How does an antibody grip a surface where greasy side chains lie among charges and exposed backbone? This site, on the ClTI-1-like trypsin inhibitor from Syngnathinae, poses that problem: burying the nonpolar parts risks leaving their polar neighbours without partners.

Here is the target: MKLLVLFTSILLLAVTTQQVGAQSPGNEIEPACENYGTFCPKILNPVCGSDGQTYDNECILCQINGLKNTHVKVAHKGMCDP

And here is our starting antibody Fv: VH: QVQLQESGPGLVKPSETLSLTCTVSGGFIGYENDYWGWIRQPPGKGLEWIGSILYSEPTKYNPSLKSRVTISVDTSKNQFSLKMNSMTAADTAVYYCARALDFTTTPEDDGPPQIFNYWGQGTLVTVSS VL: QSALTQPPSVSGAPGQRVAISCTGSSANIGAGDSFHWYQQLPRTAPKLLIYGGDNRQSGVPDRFSGSQSGTSASLVITGLQPEDEADYFCQSRDEKDALVVFGTGTKVTVL

Folding the sequences together gives this model.
């Protein structure tokens, strides 16, 4: 029951995203997390994550991905739209 | 769109306590990354930050005012409040409530950046004997 | 009360460039902290213009720009317009205790 529902939900999402015509979902960019050490600078250079959240800078986005075991990408530079 | 409106008395006697309330509409106070702040401006002068509250975190205060200021939140009414004890003529000012930009950051002593994008219209509080 | 000093006033004719400095001391304002700028039209609440040194808030014309270095920042207005006549405040933080510190303010007059 759980597995069947997850499979059908995934298939529906995949079909709807293709049919909605997001021809270039590759606008999202993998953050360059390998360039950052243990600590992030305090500089505010915001990026909008693929999750719709604004991060202080790319380093912070990378750090939060590690802490929460998530894979948020960079949707664009600057703050997310309201 | 988020809207903020200050309410409270416009006249306070010296040595008494100011009590102001900011009512928020078009948004919810209880989100964990949003600072809600009080800022004041004496007539013809500059801006002074009083303090800010991040829901569920300890309130942050301007050290010069901390001993006589309390900021609190009532999420059931979607309001946050300012109490300032021992008012004097020097406390006559326009008082603004404001909401900071929403940043997701790591847990730190300082919290998210406090950059105020949404402001109430301000309310003049006069301290007069 | 402010550790952030701005010139009290600057002026320019329409179309000219004006610059507003915001100067902190290294003893009070942490190096690497961000600076933000607000515009305040007469009898109105402040409006955010620039955050994080050089990021324009949505709806702010590109004739407004910001920069920062060390404990100082600058706001530049090019193509000065009559509606730019206002008070301008920088913001940063004190290295010790104050998380929000506003500059002393600058009145821009359009001649």
């Amino acid at each position: 029951m759980k597995l069947l529902v997850l499979f059908t939900s995934i298939l529906l999402l995949a079909v709807t995203t293709q049919q909605v015509g997001a021809q270039s979902p590759g606008n999202e960019i993998e953050p360059a997390c390998e360039n950052y050490g243990t600590f992030c600078p305090k500089i505010l250079n915001p990026v909008c994550g693929s999750d719709g959240q604004t991060y202080d800078n790319e380093c912070i986005l990378c750090q939060i991905n590690g802490l929460k075991n998530t894979h948020v990408k960079v949707a664009h530079k600057g703050m997310c739209d309201p | 769109q988020v809207q903020l409106q200050e309410s409270g008395p416009g006249l306070v006697k010296p040595s008494e306590t100011l009590s102001l309330t900011c009512t928020v509409s078009g948004g919810f106070i209880g989100y964990e990354n949003d600072y809600w702040g009080w800022i004041r401006q004496p007539p013809g002068k500059g801006l002074e930050w009083i303090g800010s509250i991040l829901y569920s975190e300890p309130t942050k205060y301007n050290p010069s005012l901390k001993s006589r200021v309390t900021i609190s939140v009532d999420t059931s009414k979607n309001q946050f409040s300012l109490k300032m004890n021992s008012m004097t003529a020097a406390d006559t000012a326009v008082y603004y409530c404001a909401r900071a930009l929403d940043f997701t950051t790591t847990p730190e002593d300082d919290g998210p950046p406090q950059i105020f994008n949404y402001w109430g219209q301000g309310t003049l509080v006069t301290v007069s004997s | 009360q402010s550790a952030l000093t701005q010139p009290p006033s600057v002026s320019g004719a329409p179309g000219q460039r004006v610059a507003i400095s915001c100067t902190g001391s290294s003893a009070n304002i942490g190096a690497g902290d961000s600076f933000h700028w607000y515009q305040q039209l007469p009898r109105t609440a402040p409006k955010l213009l620039i955050y994080g040194g050089d990021n324009r808030q949505s709806g702010v014309p590109d004739r407004f720009s910001g920069s920062q270095s060390g404990t100082s920042a600058s706001l530049v207005i090019t193509g000065l317009q009559p509606e730019d006549e206002a008070d301008y405040f920088c913001q940063s933080r004190d290295e010790k205790d104050a998380l929000v510190v506003f500059g002393t303010g600058t009145k821009v007059t359009v001649l």

Every structure and every effect on binding here comes from computation, and none from measurement. H: and L: mark the binder's heavy and light chains, each numbered sequentially; target residues take no prefix. Each mutant is built on the best design so far, the template.

Initially, CDR-H3 makes most of the contacts. H:Phe103 rests against Leu44, Pro46, Thr54 and Met79, while H:Thr104 pairs backbone to backbone with Thr54, on a target strand.

## Mutant 1

We begin with H:Asp34→Tyr + H:Ile115→Val; relative to the starting template, predicted binding improves. In CDR-H1, the tyrosine grazes Asp81, where the aspartate had no steady partner. In CDR-H3, the valine trades a faint contact with Leu44 for one with Met79, and L:Asn55 gains a hydrogen bond to the Leu44 backbone. Removing negative charge near Asp81 may help. We keep both substitutions.

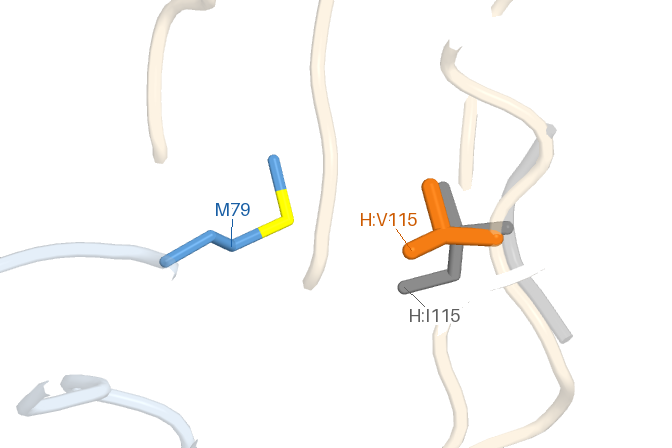
H:Ile115→Val near Met79, with the old binder overlaid on the new pose: old side chain gray, new orange, target blue. Here and below, any dashes link polar atoms that lie close in one sampled model; the text goes by what most predictions agree on, which may be fewer bonds.

## Mutant 2

Assuming the binder acquires H:Leu101→Val + H:Asp102→Lys + H:Thr104→Ile + L:Gly32→Glu, the complex is predicted to be far more stable. H:Ile104 gives up threonine's hydrogen bond to Gln53 but keeps the backbone pairing with Thr54 and Asp56, and its packing spreads beyond Tyr55 to Gln53, Thr54 and the helix residue Ile64.

H:Val101 touches Thr54 as well as Met79, H:Lys102 only brushes Thr54 as its predecessor did, and L:Glu32 brings CDR-L1 against Lys42. Greater nonpolar burial plausibly contributes, though we cannot apportion the credit. This becomes the template.

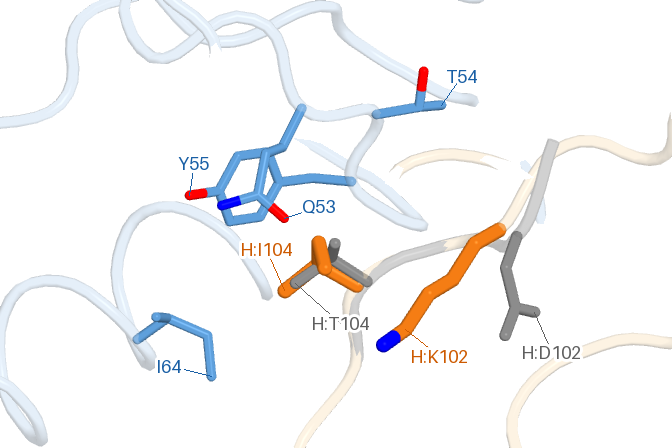
H:Thr104→Ile + H:Asp102→Lys with Gln53, Thr54, Tyr55 and Ile64.

## Mutant 3

H:Asn33→Gly + H:Thr105→Ser is expected to leave binding about as it is. Serine preserves the hydrogen bond to Asp56, suggesting that threonine's methyl adds little. H:Gly33 skims Gln53 instead of Gly52, whose backbone now bonds to H:Tyr31. The template stays.

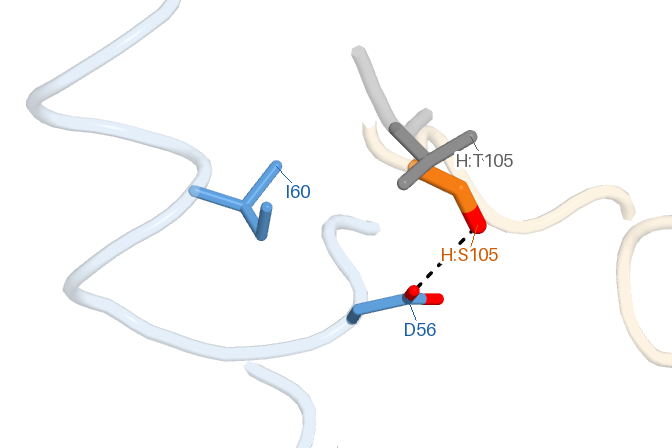
H:Thr105→Ser beside Asp56 and Ile60.

## Mutant 4

Should the binder carry H:Phe103→Asp + H:Tyr118→Ile + L:Asn55→Ala, its predicted affinity falls sharply. In the template, the phenylalanine covers the patch around Leu44, Pro46 and Met79, while H:Tyr118 and L:Asn55 bond to the backbones of Pro82 and Leu44. The mutant cannot be placed reliably, so we can only infer that this patch resists a buried carboxylate. We discard it.

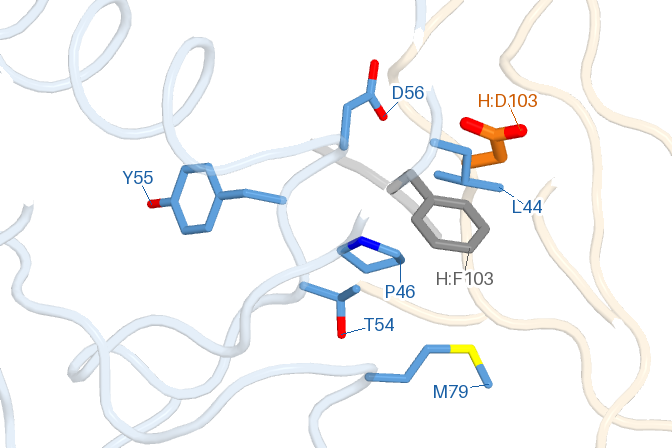
H:Phe103→Asp overlaid on the template's pose, among Leu44, Pro46 and Met79.

## Mutant 5

Following H:Asn33→Tyr + H:Lys102→Glu + H:Phe103→Lys + H:Tyr118→Phe, modelled binding is much weaker. Again no trustworthy pose emerges. The ring at H:103 has now given way to either charge, which points to a need for nonpolar packing, although both mutants also remove the H:Tyr118 hydroxyl. Nothing carries forward.

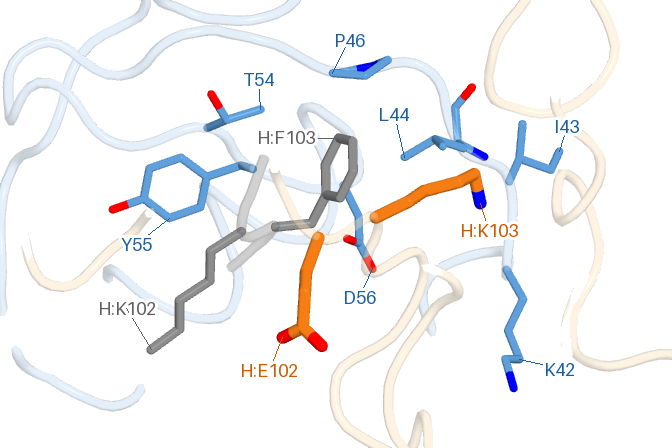
H:Phe103→Lys + H:Lys102→Glu overlaid on the template's pose, near Leu44, Pro46 and Thr54.

## Mutant 6

If we make H:Ile104→Val + H:Thr106→Pro + H:Asn117→His + L:Tyr51→Ser, we expect binding to be severely compromised. Serine abandons the framework tyrosine's hold on Pro46 and Met79, and valine loses the backbone bond to Asp56. Proline settles against Ile60, while histidine swaps a bond to Asp81 for contact with Met79. The H:Arg99 salt bridge to Asp81 also disappears, and new hydrogen bonds elsewhere apparently cannot compensate. The template stands.

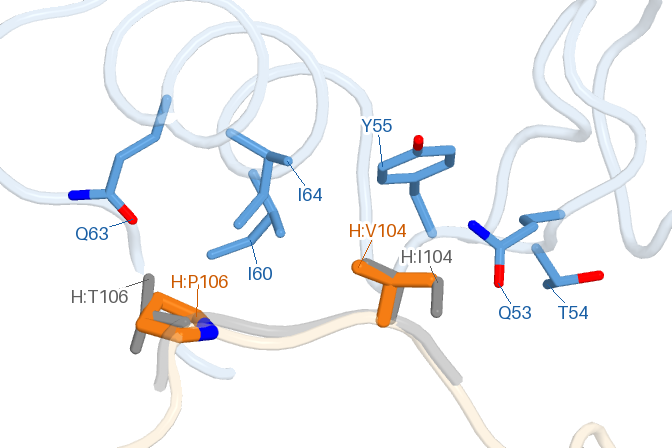
H:Ile104→Val + H:Thr106→Pro with Tyr55, Ile60 and Ile64.

## Mutant 7

Next comes H:Lys102→Gln + H:Pro112→Met + L:Gln57→Tyr; relative to the template, computed binding deteriorates. The proline lies against Leu44 and Asp56, whereas methionine finds no lasting contact. That loss may outweigh the change in CDR-L2, where tyrosine exchanges a bond to the Pro82 backbone for contacts with Met79 and Asp81. H:102 remains marginal. We leave these behind.

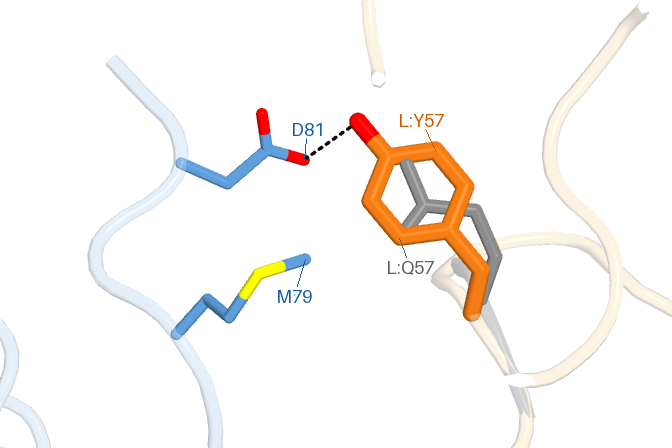
L:Gln57→Tyr near Met79 and Asp81, with the old binder overlaid on the new pose.

## Mutant 8

Assuming the template takes on H:Tyr34→Glu + H:Arg99→Ile + H:Pro112→Ser, the modelled complex is far less stable. None of the new residues holds the target. The arginine's salt bridge and hydrogen bond to Asp81 vanish, as does the proline's packing. Removing a positive charge and adding a negative one probably suits Asp81 poorly. We retain the template.

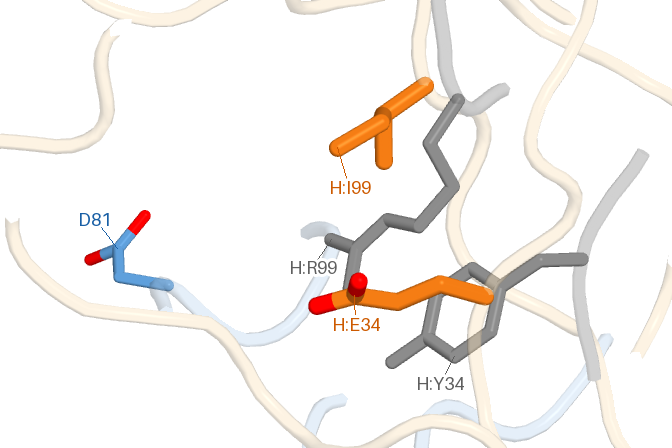
H:Arg99→Ile + H:Tyr34→Glu with Asp81.

## Mutant 9

H:Gln114→Lys + L:Gly30→Glu + L:Ala31→Asp is expected to improve binding. None of the old residues steadily touches the target. Now the CDR-H3 lysine lies against Leu44 and forms a salt bridge with Asp56, a natural fit for a hydrocarbon stem with a charged tip. L:Asp31 grazes Lys42, perhaps adding attraction, while L:Glu30 stays clear. Together they give our new template.

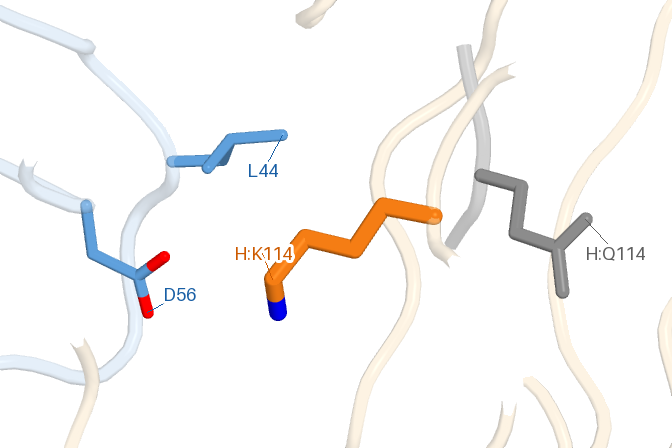
H:Gln114→Lys with Leu44 and Asp56.

## Mutant 10

Should the binder carry H:Tyr55→Gln + H:Thr105→Ile + H:Lys114→Arg + L:Gly52→Tyr, its computed affinity drops steeply. Arginine keeps the Asp56 salt bridge but leaves Leu44, and isoleucine touches Asp56 without threonine's hydrogen bond. H:55 remains out of contact. Yet L:Tyr52 adds packing against Leu44 and Pro46 and bonds to Asp56, so the contacts do not readily explain so large a fall. We set it aside.

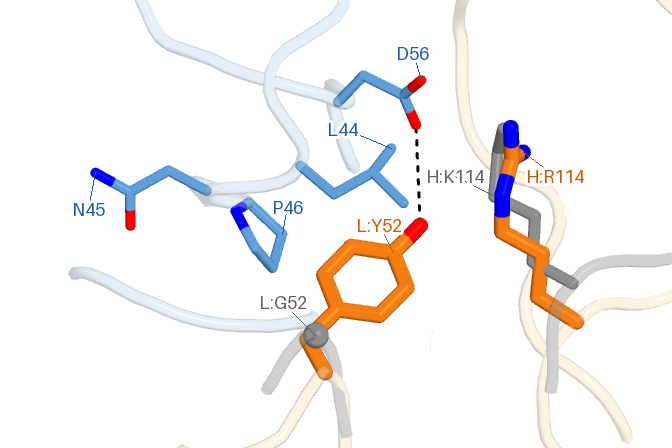
L:Gly52→Tyr + H:Lys114→Arg around Leu44, Pro46 and Asp56.

## Mutant 11

Following H:Ile104→Leu + H:Thr105→Lys + L:Ser34→Ile + L:Tyr51→Phe, the antibody is predicted to bind far more weakly. Leucine preserves the backbone pairing but misses Ile64, and lysine loses the hydrogen bond to Asp56. Phenylalanine still covers Pro46 and Met79 but lacks the hydroxyl to bond with the Met79 backbone. L:34 stays against Leu44. Several modest losses may be adding up, and we keep the template.

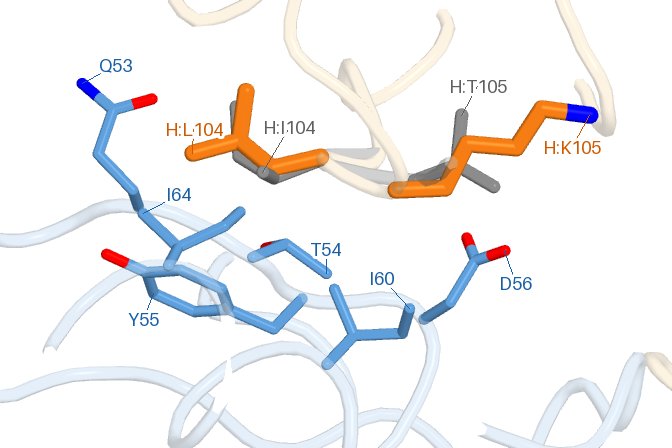
H:Ile104→Leu + H:Thr105→Lys with Tyr55, Asp56 and Ile64.

## Mutant 12

If we introduce H:Tyr55→Met + H:Thr105→Arg + H:Thr106→Met + L:Asp54→Leu, predicted binding is essentially untouched. Where threonine only brushes Ile60, H:Met106 reaches Gln63, Ile64 and Leu67. This may offset the costs: arginine loses the Asp56 hydrogen bond and approaches the like-charged Lys42, and H:Ile104 leaves Ile64. The other substitutions make no steady contact. The template is unchanged.

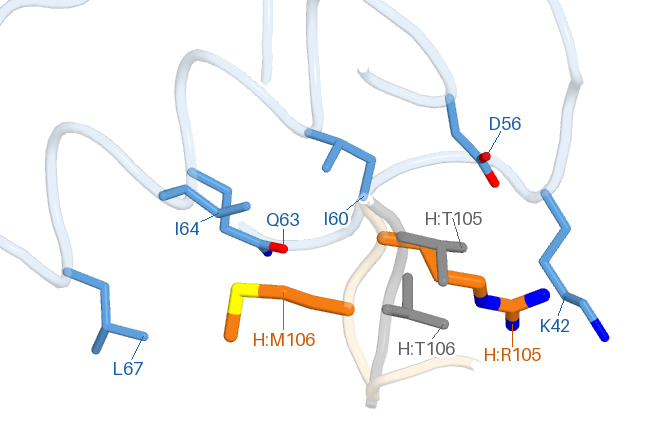
H:Thr105→Arg + H:Thr106→Met with Lys42, Asp56, Gln63, Ile64 and Leu67.

## Mutant 13

Now take H:Ser56→Arg + H:Asp109→Asn + H:Tyr118→Arg + L:Gly52→Asp; against the template, modelled binding holds roughly steady. Asparagine removes a negative charge near Asp56, and H:Arg118 turns faint contacts into an Asp81 salt bridge and a bond to the Pro82 backbone. However, L:Asp52 puts charge against Leu44 and Pro46, and L:Tyr51 leaves Pro46. The effects may cancel, and we adopt none of these.

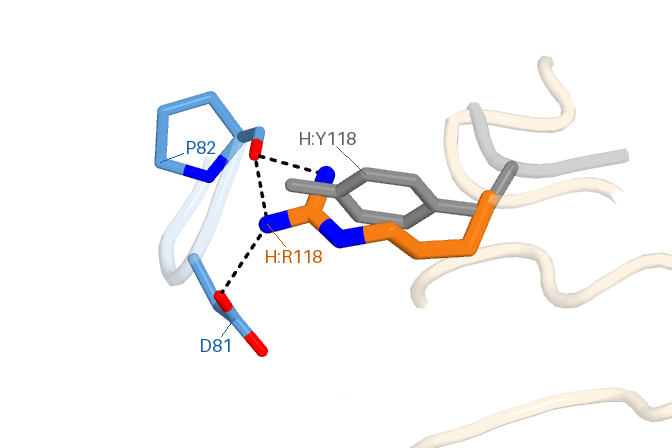
H:Tyr118→Arg beside Asp81 and Pro82.

## Mutant 14

Assuming the binder acquires H:Asn33→Ser + H:Ser56→Gly + H:Phe103→Tyr + H:Tyr118→Phe, we expect a less stable complex. H:Ser33 retains the hydrogen bond to Gln53, and contacts at H:56 and H:118 remain absent or faint. H:Tyr103 keeps most of the ring's neighbours but loses Met79, hinting that even a hydroxyl disturbs this fit. The template remains.

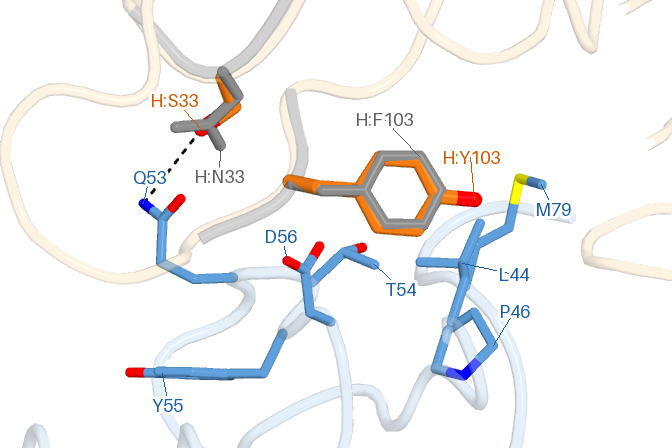
H:Phe103→Tyr + H:Asn33→Ser with Leu44, Pro46, Gln53 and Met79.

## Mutant 15

H:Lys114→Ile + L:Ser34→Val is expected to weaken binding. Isoleucine loses both the Asp56 salt bridge and the Leu44 packing, and valine meets Leu44 more lightly than serine does. Greasier side chains alone do not seem to secure that leucine. We keep neither.

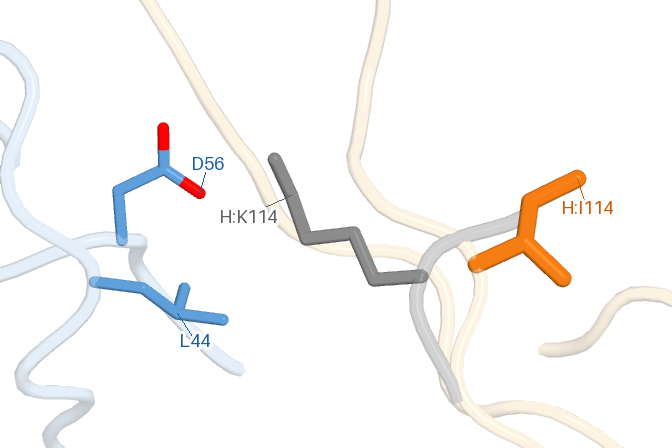
H:Lys114→Ile with Leu44 and Asp56.

## What the target asks for

Our best predicted binder is mutant 9, which also inherits the substitutions of mutants 1 and 2. Its interface is confidently modelled, and its computed binding far exceeds that of the start.

Here is its sequence: VH: QVQLQESGPGLVKPSETLSLTCTVSGGFIGYENYYWGWIRQPPGKGLEWIGSILYSEPTKYNPSLKSRVTISVDTSKNQFSLKMNSMTAADTAVYYCARAVKFITTPEDDGPPKVFNYWGQGTLVTVSS VL: QSALTQPPSVSGAPGQRVAISCTGSSANIEDEDSFHWYQQLPRTAPKLLIYGGDNRQSGVPDRFSGSQSGTSASLVITGLQPEDEADYFCQSRDEKDALVVFGTGTKVTVL

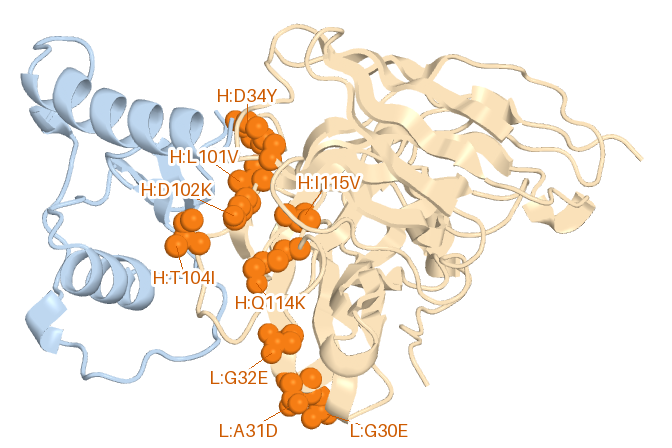
The final complex, with the target pale blue, the binder pale orange and side chains changed from the start as orange spheres.

Because substitutions always come in groups, our lessons about single positions are inferences. The predictions favor a nonpolar centre: phenylalanine at H:103 over Leu44, Pro46 and Met79, valine beside it at H:101, and isoleucine at H:104, reaching Tyr55 and Ile64 while its backbone pairs with Thr54 and Asp56. Tyrosine at L:51 supplies both packing and a hydrogen bond.

Around that centre, they favor arginine at H:99 for Asp81, lysine at H:114 for Asp56 and Leu44, retaining H:Pro112, and perhaps acidic CDR-L1 residues near Lys42. A small hydroxyl side chain suits H:105 without appearing essential. They disfavor charge at H:103, reshaping H:Ile104, trimming L:Tyr51, and trading either salt bridge for a hydrophobic side chain.